Sequence variants of a minibinder against a CdiI immunity protein domain from Methylosinus

The target was a CdiI immunity protein domain-containing protein from Methylosinus, and the sequence used may be only one domain of it. Proteins of this family protect bacteria from the toxins of contact-dependent growth inhibition.

Target sequence: MNIPEAFSDLAEWFMFEVEEDIPEGQDYVAYAIGHLDESQKKGAERFIDGLLRQELSDRELIDIWFRAGARMGFAKDADYRVVLIEVLHRLRGD

The binder was a minibinder of 93 residues.

Starting binder sequence: NINPKIVKFEPLSEDQAIAIFAVLVKERDEYPSYYYSFKGFAGYDFKDDPEAQAIFDRIEADPDSIDVEDLFSPEEIEEIFEEQKEEFERQFQ

This is the structural model for those sequences.
């Protein structure tokens, strides 16, 4: 799967070391999205929406997450889908 | 929607990290989240150590290129894993 630059730009903000840099009252999703301009947000939204519609396995999503440049990991294989759903909702303003 | 907690690992020596990574590369198809999470941790924790990073790259290309038993006994490796798993589970209590 070809990973668009806009998604990699978002994914690279999911860094292992970011936890202590997050302002009080934010979470790591808001922190990552907050670094994007509008073009990056739209590109990431389109890609994530497409990913979630493809009925990919948890393993396939984990592979895409890390290939995009993310370095943040979660306890459960299912958690990567949960995070992507949350990112999509926030990009849409839902 | 509750955001999942970020995985954290106990600090490891370079030799401990090498041993753990060699095992996880062999098992990455069964435990992809744990493998990739540890890879991110090791890349960050040893980011200023190019010799360690070269060793991690070599292990990823061929996990049998290093003799982990020169570093630790099988029992010691199991203990290191168990400590990491216990800390991991504690974070999600």
């Amino acid at each position: 799967m070809n990973i668009p630059e806009a998604f990699s730009d978002l994914a690279e903000w999911f860094m292992f070391e970011v936890e202590e840099d997050i302002p009080e009252g934010q979470d790591y999703v808001a922190y990552a999205i907050g670094h994007l301009d509008e073009s990056q947000k739209k590109g990431a939204e389109r890609f994530i929406d497409g990913l979630l519609r493809q009925e990919l396995s948890d393993r396939e999503l984990i592979d895409i997450w890390f290939r995009a440049g993310a370095r943040m990991g979660f306890a459960k294989d299912a958690d990567y889908r949960v995070v992507l759903i949350e990112v999509l909702h926030r990009l849409r303003g839902d | 929607n509750i955001n999942p907690k970020i995985v954290k690992f106990e600090p490891l020596s370079e030799d401990q990290a090498i041993a753990i990574f060699a095992v996880l590369v062999k098992e990455r198809d069964e435990y992809p989240s744990y493998y990739y999470s540890f890879k991110g941790f090791a890349g960050y924790d040893f980011k200023d150590d190019p010799e360690a990073q070269a060793i991690f790259d070599r292990i990823e290309a061929d996990p049998d290129s290093i003799d982990v038993e020169d570093l630790f006994s099988p029992e010691e490796i199991e203990e290191i894993f168990e400590e990491q798993k216990e800390e991991f589970e504690r974070q999600f209590q």

Every structure and every outcome described here was computed by a predictive model, and none has been tested at the bench.

The modelled site on the target combined greasy and acidic surface. Phe16, Phe66, Phe74, Tyr28, Tyr80, Ile62, Val82 and Val83 supplied the former, and Glu19, Asp27, Asp63, Asp77, Asp79 and Glu86 the latter, with Arg59 and Arg71 as basic exceptions. A loop from Ala70 to Lys76 ran through the middle. The starting binder met this surface with two main elements. Its N-terminal loop placed Pro4 against Phe74, Asp79, Val82 and Val83, paired the backbone of Val7 with that of Gly73, and set Lys8 in a salt bridge with Glu19. Its second helix placed Ser33 among Phe74, Asp77 and Tyr80, and Tyr36 against Ile62 and Phe66. Each variant was compared with the best sequence so far, called the parent sequence, and its replacements were carried forward only if it was predicted to be better.

Ile2 to Val, Lys8 to Gly and Ser33 to Lys together left the binder far weaker, by prediction. In the parent sequence, the Ser33 side chain hydrogen-bonded to the backbone of target Phe74 and to Tyr80, while its own backbone bonded to Asp77. Lys8 held Glu19, and Ile2 had no steady partner. The model gave no reliable placement for the variant, so its new contacts could not be read. Glycine has no side chain with which to replace the lost salt bridge, which may have contributed.

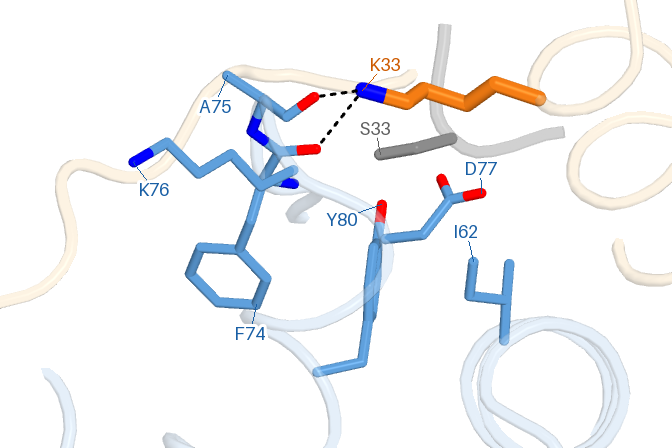
Close-up of Ser33 to Lys, with the old side chain in gray, the new one in orange, and target residues including Phe74, Asp77 and Tyr80 in blue. In every panel, a dashed line is a polar contact in that particular model; the text follows the consensus of the predictions, so the two can differ.

Next to the parent sequence, the variant with Asn1 to Glu, Ile6 to Arg and Val7 to Ala was predicted to bind the target worse. All three positions lie in the N-terminal loop. Ile6 had rested on Glu19, Tyr28 and Met72 of the target, and Val7 on Gly73, Phe74 and Ala75; Asn1 was only near Glu86. The variant had no trustworthy pose. Greasy packing was probably lost, although arginine might have been expected to suit Glu19.

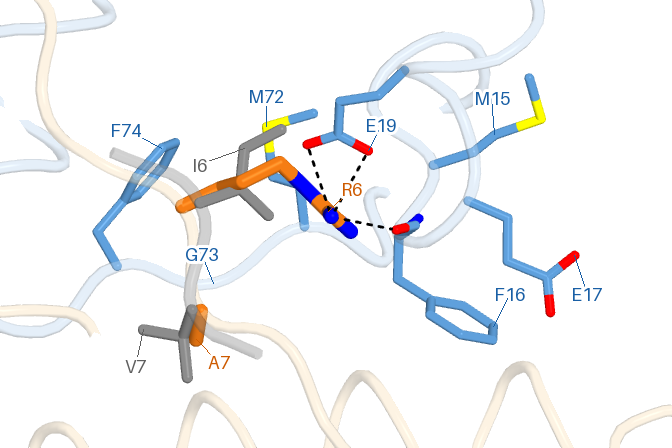
Close-up of Ile6 to Arg and Val7 to Ala, with target residues including Glu19, Met72, Gly73 and Phe74.

With Ile6 to Pro and Gly40 to Ile, the binder likely ranked far above the parent sequence. Pro6 kept the contacts with target Tyr28 and Met72 and exchanged Glu19 for Phe74. On the second helix, Gly40 had merely approached Arg71, whereas Ile40 packed against Phe16, Phe66 and Arg71. Ile2 also reached Val83. The added greasy surface at position 40 plausibly helped, but the two replacements were not separated. Both were carried forward into the new parent sequence.

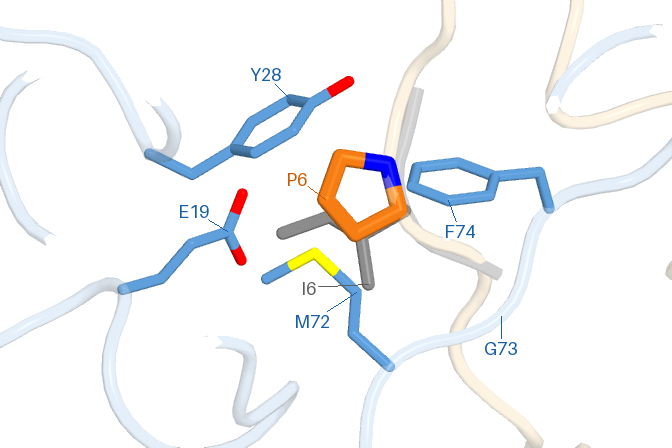
Close-up of Ile6 to Pro, with target residues Glu19, Tyr28, Met72, Gly73 and Phe74.

The variant with Pro32 to Asp and Ser33 to Asp was a severe drop, predicted to bind the target far worse. These neighbours begin the second helix. Pro32 had packed on target Arg59, Ile62 and Asp77, and Asp32 kept none of this. Asp33 lost the hydrogen bonds of Ser33 and stood close to Asp77, where two negative charges would be expected to repel. The whole pose shifted, and Ile2 came away from Asp27, Tyr28 and Val29.

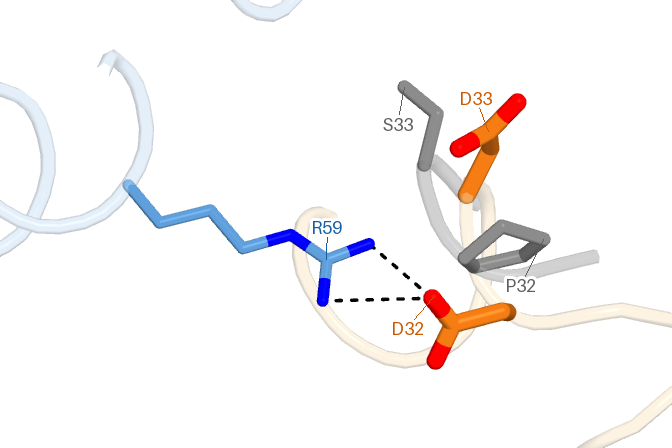
Close-up of Pro32 to Asp and Ser33 to Asp, with the old binder laid onto the new pose and target residue Arg59.

The variant carrying Lys5 to Ser, Ser33 to Tyr and Ile40 to Asp was predicted to engage the target far less strongly than the parent sequence did. Ser33 again gave up its place beside Phe74, Asp77 and Tyr80, and Ile40 its packing on Phe16, Phe66 and Arg71. Lys5 had only skirted Gly73 and Phe74. No dependable pose emerged. Tyrosine is much larger than serine and may not have fitted in its place.

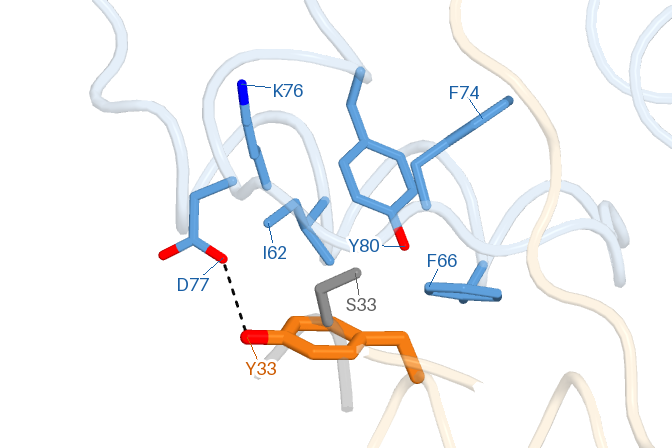
Close-up of Ser33 to Tyr, with target residues including Phe74, Asp77 and Tyr80.

Ile2 to Ala, Phe88 to Met and Glu89 to Asp, at the two ends of the binder, were predicted to have a roughly neutral influence on binding. Ile2 had packed on target Asp27, Tyr28, Val29, Val83 and Glu86, and Phe88, on the fourth helix, on Phe74 and Ala75; neither successor held a steady contact. Glu89 had been marginal from the outset. Pro6 also lost Phe74, but Asn3 gained a hydrogen bond to Asp27 and packing on Tyr28, which may have offset the losses. The parent sequence was retained.

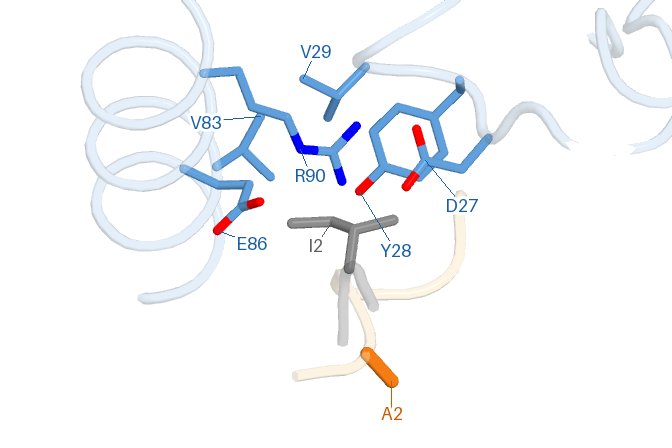
Close-up of Ile2 to Ala, with target residues including Asp27, Tyr28, Val29, Val83 and Glu86.

Ser33 to Thr and Ser37 to Ala left a far weaker binder, according to the prediction. Ser37, one turn along the second helix, had made only slight contact with Phe66, Gly73, Phe74 and Tyr80 of the target. Threonine keeps the hydroxyl group of serine, yet the model found no convincing pose. The extra methyl group may have been too much for a closely packed position, though the change at Ser37 cannot be excluded as a cause.

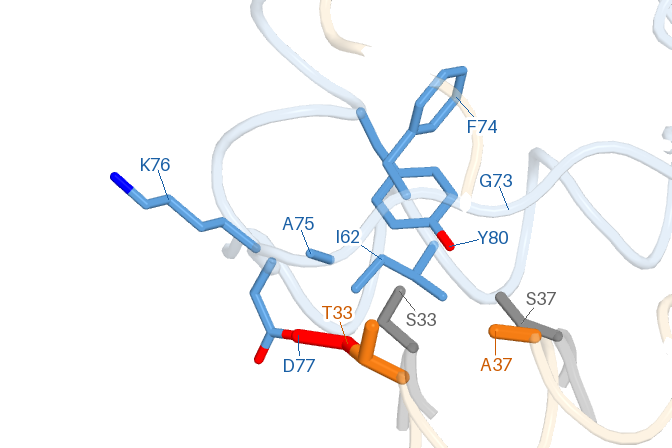
Close-up of Ser33 to Thr and Ser37 to Ala, with target residues including Phe74, Asp77 and Tyr80.

Next to the parent sequence, the variant with Pro6 to Phe, Ser33 to Asn and Phe41 to Ala was predicted to bind the target far worse. Phe6 kept the contacts of Pro6 and added Val18 and Glu19. Ala41 still packed on Phe16. Asn33 kept the side-chain bonds to the Phe74 backbone and to Tyr80, but the backbone bond to Asp77 disappeared, and Pro32 lost Ile62 and Asp77. Glu30 gained a backbone bond to Arg59. The losses at the start of the second helix perhaps outweighed the gains.

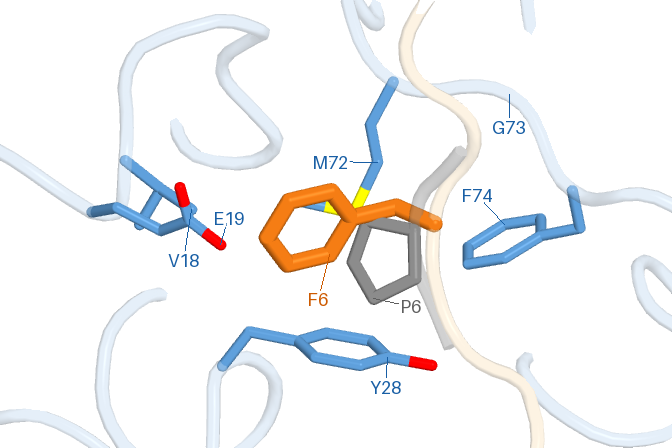
Close-up of Pro6 to Phe, with target residues including Val18, Glu19, Tyr28, Met72 and Phe74.

With Pro6 to Tyr and Phe88 to Ile, the binder likely ranked alongside the parent sequence. Tyr6 kept Tyr28, Met72 and Phe74, added Phe16, and hydrogen-bonded to Glu19. Ile88 lost the packing of Phe88 on Phe74 and Ala75. Asn3 gained its bond to Asp27 and packing on Tyr28, while Ile2 left Asp27, Tyr28 and Val29. Gains and losses may simply have balanced, and neither replacement was carried forward.

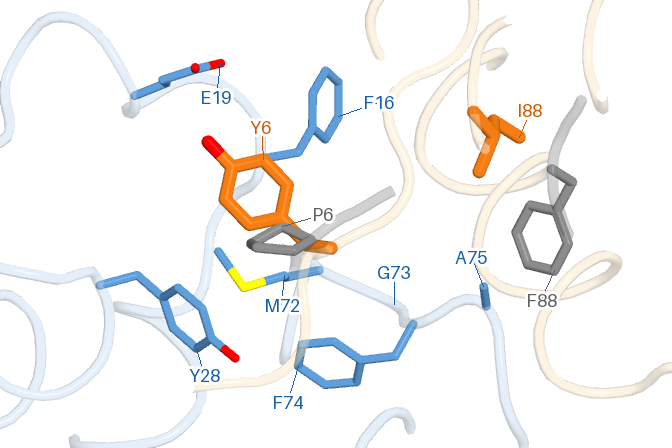
Close-up of Pro6 to Tyr and Phe88 to Ile, with target residues including Phe16, Glu19, Tyr28, Met72 and Phe74.

The variant with Lys5 to Arg, Pro6 to Asp and Tyr44 to Val was another severe drop, with far worse binding predicted. Pro6 had packed on Tyr28, Met72 and Phe74, and Tyr44, late in the second helix, on Phe16 and Glu17. No reliable pose was found. An acid at position 6 would lie in the neighbourhood of target Glu19, and repulsion between them is a likely contributor.

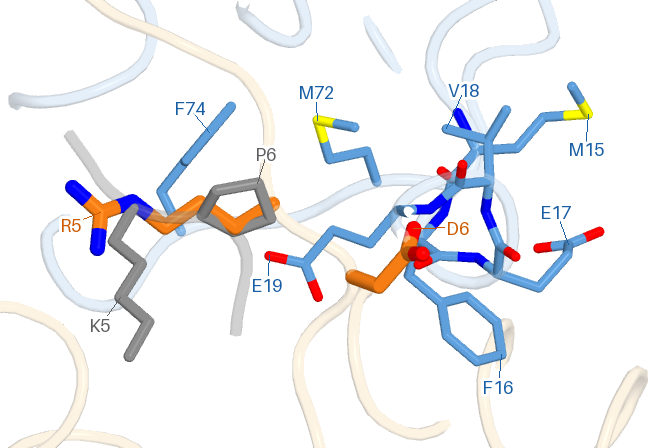
Close-up of Lys5 to Arg and Pro6 to Asp, with the variant laid onto the earlier design's pose and target residues including Glu19, Met72 and Phe74.

The variant with Ile2 to Leu, Tyr44 to Asn and Glu87 to Lys was predicted to engage the target more strongly than the parent sequence did. The contacts do not explain why. Leu2 held no steady contact in place of those of Ile2, Asn44 kept Phe16 but lost Glu17, and position 87 touched nothing before or after. Asn3 did gain its bond to Asp27 and packing on Tyr28, but the same gain had earlier accompanied variants that were no better. All three replacements entered the parent sequence.

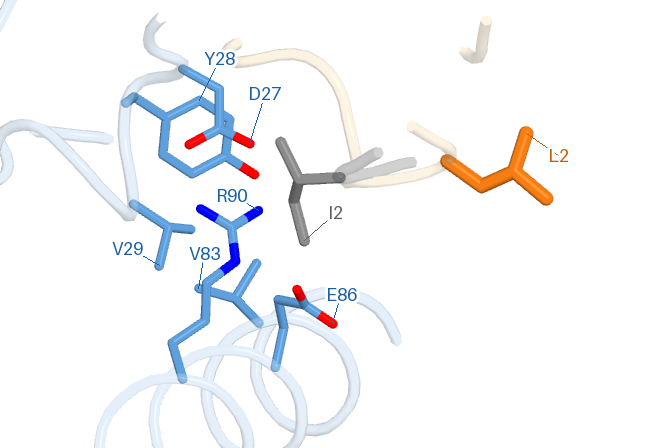
Close-up of Ile2 to Leu, with target residues including Asp27, Tyr28, Val29, Val83 and Glu86.

Pro6 to Thr, Val7 to Phe and Pro32 to Asp, all within the binding region of the binder, were predicted to disfavor binding strongly. Pro6 had covered Tyr28, Met72 and Phe74; Val7 had packed on Gly73, Phe74 and Ala75; Pro32 had lain on Arg59, Ile62 and Asp77. The model could not place the variant with confidence. Aspartate was probably unsuited to a position beside both greasy Ile62 and acidic Asp77.

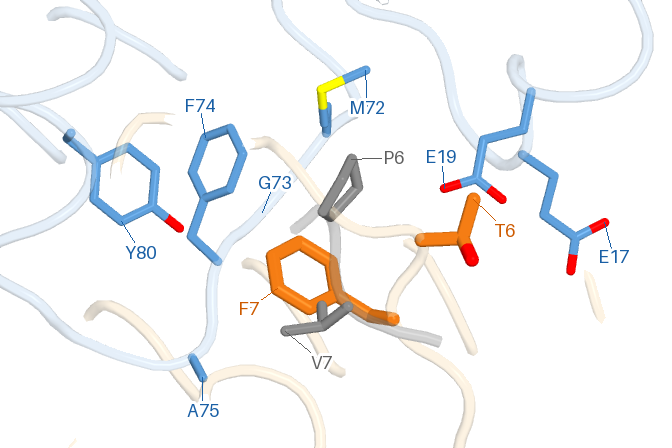
Close-up of Pro6 to Thr and Val7 to Phe, with the variant laid onto the earlier design's pose and target residues including Met72, Gly73, Phe74 and Ala75.

Pro6 to Ala and Ile40 to Ala left the binder far weaker in the prediction. Ala6 touched only Met72, having lost Tyr28 and Phe74, and Ala40 kept Arg71 but lost Phe16. Ser37 gained a hydrogen bond to Tyr80. The smaller side chains presumably buried too little greasy surface, and the single new bond did not make up for it.

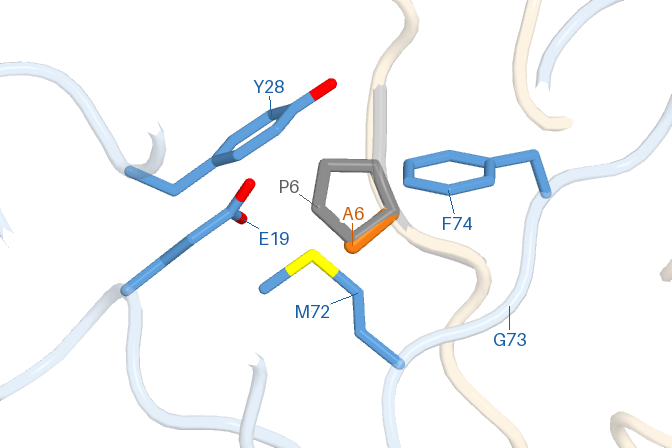
Close-up of Pro6 to Ala, with target residues Glu19, Tyr28, Met72, Gly73 and Phe74.

Next to the parent sequence, the variant with Asn1 to Lys, Asn3 to Phe and Ser33 to Arg was predicted to bind the target far worse. Asn3 had hydrogen-bonded to Asp27 and packed on Tyr28, Ser33 had kept its bonds to Phe74, Asp77 and Tyr80, and Asn1 had held nothing steadily. No credible pose was obtained. Arginine is long and bulky, and probably could not occupy the place of serine, even with acidic Asp77 nearby.

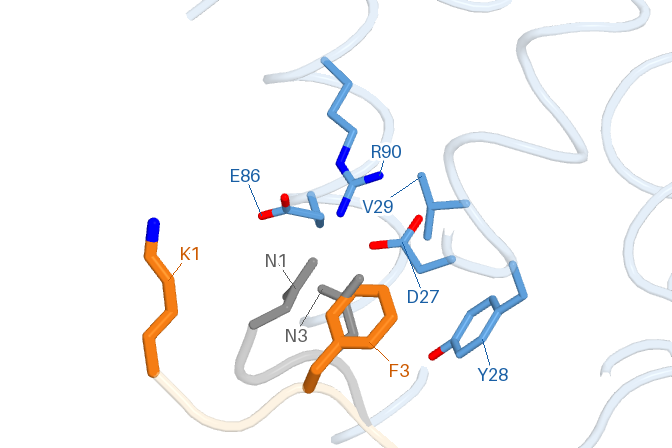
Close-up of Asn1 to Lys and Asn3 to Phe, with target residues including Asp27, Tyr28 and Glu86.

With Ile40 to Pro and Phe92 to Tyr, the binder likely ranked far below the parent sequence. Pro40 kept Arg71 but lost Phe16, and Tyr92, near the C-terminus, packed on Ala75 where Phe92 had packed on Lys76. Ser33 exchanged its side-chain bonds to the Phe74 backbone and Tyr80 for bonds to Asp77, and Pro32 left Ile62. Proline fits poorly inside a helix, so the second helix may have been disturbed.

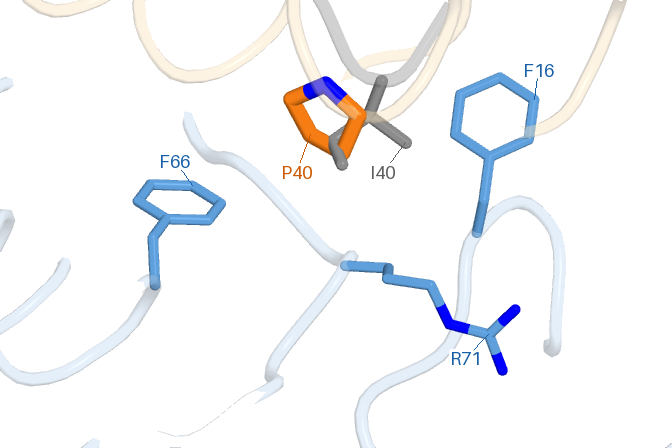
Close-up of Ile40 to Pro, with target residues Phe16, Phe66 and Arg71.

The variant with Pro4 to Glu, Lys5 to Arg and Phe41 to Leu was a severe drop, and far worse binding was predicted. Pro4 had packed on Phe74, Asp79, Val82 and Val83 and bonded to Tyr28 through its backbone; Glu4 instead brought a negative charge close to Asp79, a probable source of repulsion. Arg5 formed a salt bridge with Glu19, Leu41 moved from Phe16 to Phe66 and Arg71, and Leu2 gained Tyr28 and Val29. Asn3 lost its contacts with Asp27 and Tyr28, and Val7 lost Ala75.

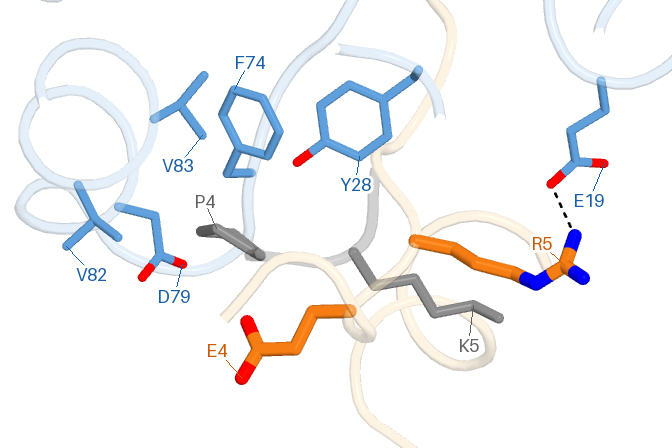
Close-up of Pro4 to Glu and Lys5 to Arg, with target residues including Glu19, Tyr28, Asp79, Val82 and Val83.

The variant with Phe41 to Arg, Phe88 to Trp and Gln91 to Asn was predicted to engage the target less strongly than the parent sequence did. Arg41 still packed on Phe16. Trp88 held Ala75, added Phe74, and hydrogen-bonded through its side chain to the backbone of Ala75. Asn91 lost a marginal approach to Ala75, and Asp29 lost a backbone bond to Arg59. These contacts give no clear reason for the decline.

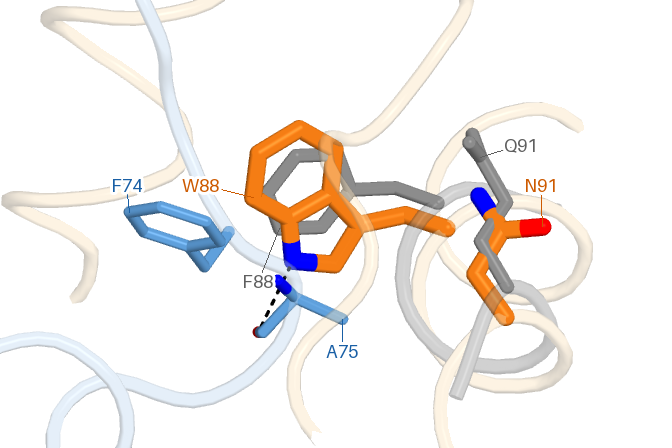
Close-up of Phe88 to Trp and Gln91 to Asn, with target residues Phe74 and Ala75.

Glu14 to Lys, Glu30 to Asp and Gln84 to Glu were together predicted to favor binding to the target, and all three were carried forward. None made a steady contact before or after: positions 14 and 84 stood clear of the target, and position 30 only came near Asp77. The one recorded change, the loss of the Asp29 backbone bond to Arg59, would not suggest an improvement, so the interface leaves the result unexplained.

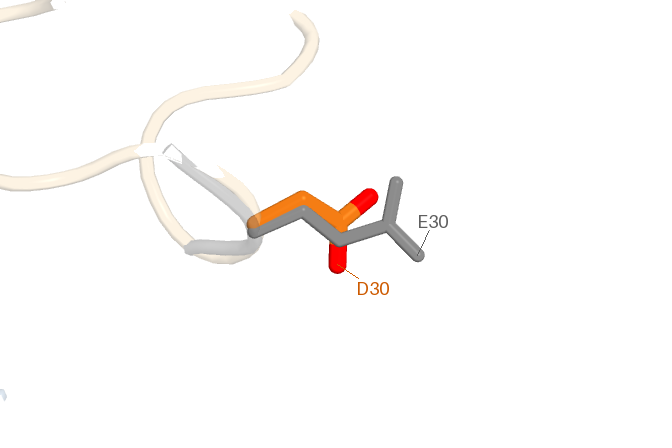
Close-up of Glu30 to Asp, where no target residue lies close enough to be drawn.

This variant was the overall best, and was predicted to bind far better than the starting design. It differed from the start by Ile2 to Leu, Ile6 to Pro, Glu14 to Lys, Glu30 to Asp, Gly40 to Ile, Tyr44 to Asn, Gln84 to Glu and Glu87 to Lys.

Final binder sequence: NLNPKPVKFEPLSKDQAIAIFAVLVKERDDYPSYYYSFKIFAGNDFKDDPEAQAIFDRIEADPDSIDVEDLFSPEEIEEIFEEEKEKFERQFQ

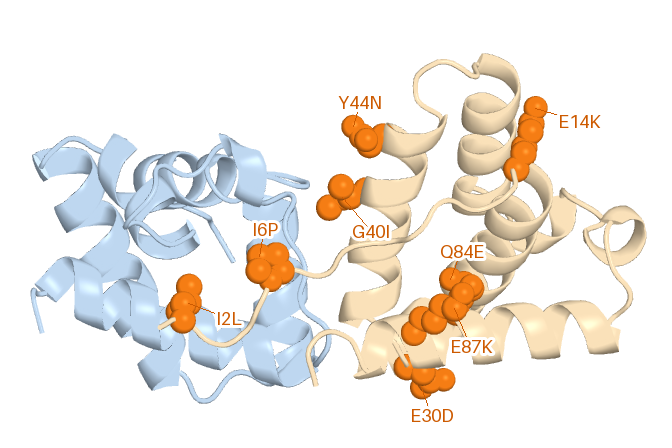
The whole final complex, with the target in pale blue, the binder in pale orange, and the side chains that differ from the start as orange spheres.

Taken together, the predictions favor a binder that keeps a small serine at position 33, where it can bond to Phe74, Asp77 and Tyr80 of the target. Lysine, arginine, aspartate, tyrosine, threonine and asparagine all appeared there in much weaker variants, though always beside other replacements. Position 40 appears to call for a greasy side chain that suits a helix and reaches Phe16 and Arg71: isoleucine arrived with a large gain, while aspartate, alanine and proline accompanied large losses. At position 6, proline is favored against Tyr28, Met72 and Phe74. Tyrosine was tolerated in company, whereas arginine, aspartate, threonine, alanine and phenylalanine came in weaker variants.

Prolines at positions 4 and 32 also seem worth keeping, since acids there accompanied large losses. Val7 and Lys8 are best retained on more limited evidence, the first for its fit along Gly73 to Ala75 and the second for its salt bridge with Glu19. Phe41 likewise had no successful substitute. Positions 2 and 88 looked more forgiving, as smaller or differently shaped greasy side chains there accompanied little change. The chief thing to avoid is new negative charge facing Glu19, Asp77 or Asp79. Positive charge is not a remedy everywhere, since lysine and arginine fared no better at position 33. Finally, some predicted gains came with replacements that barely met the target, so contacts alone do not account for everything that the model preferred.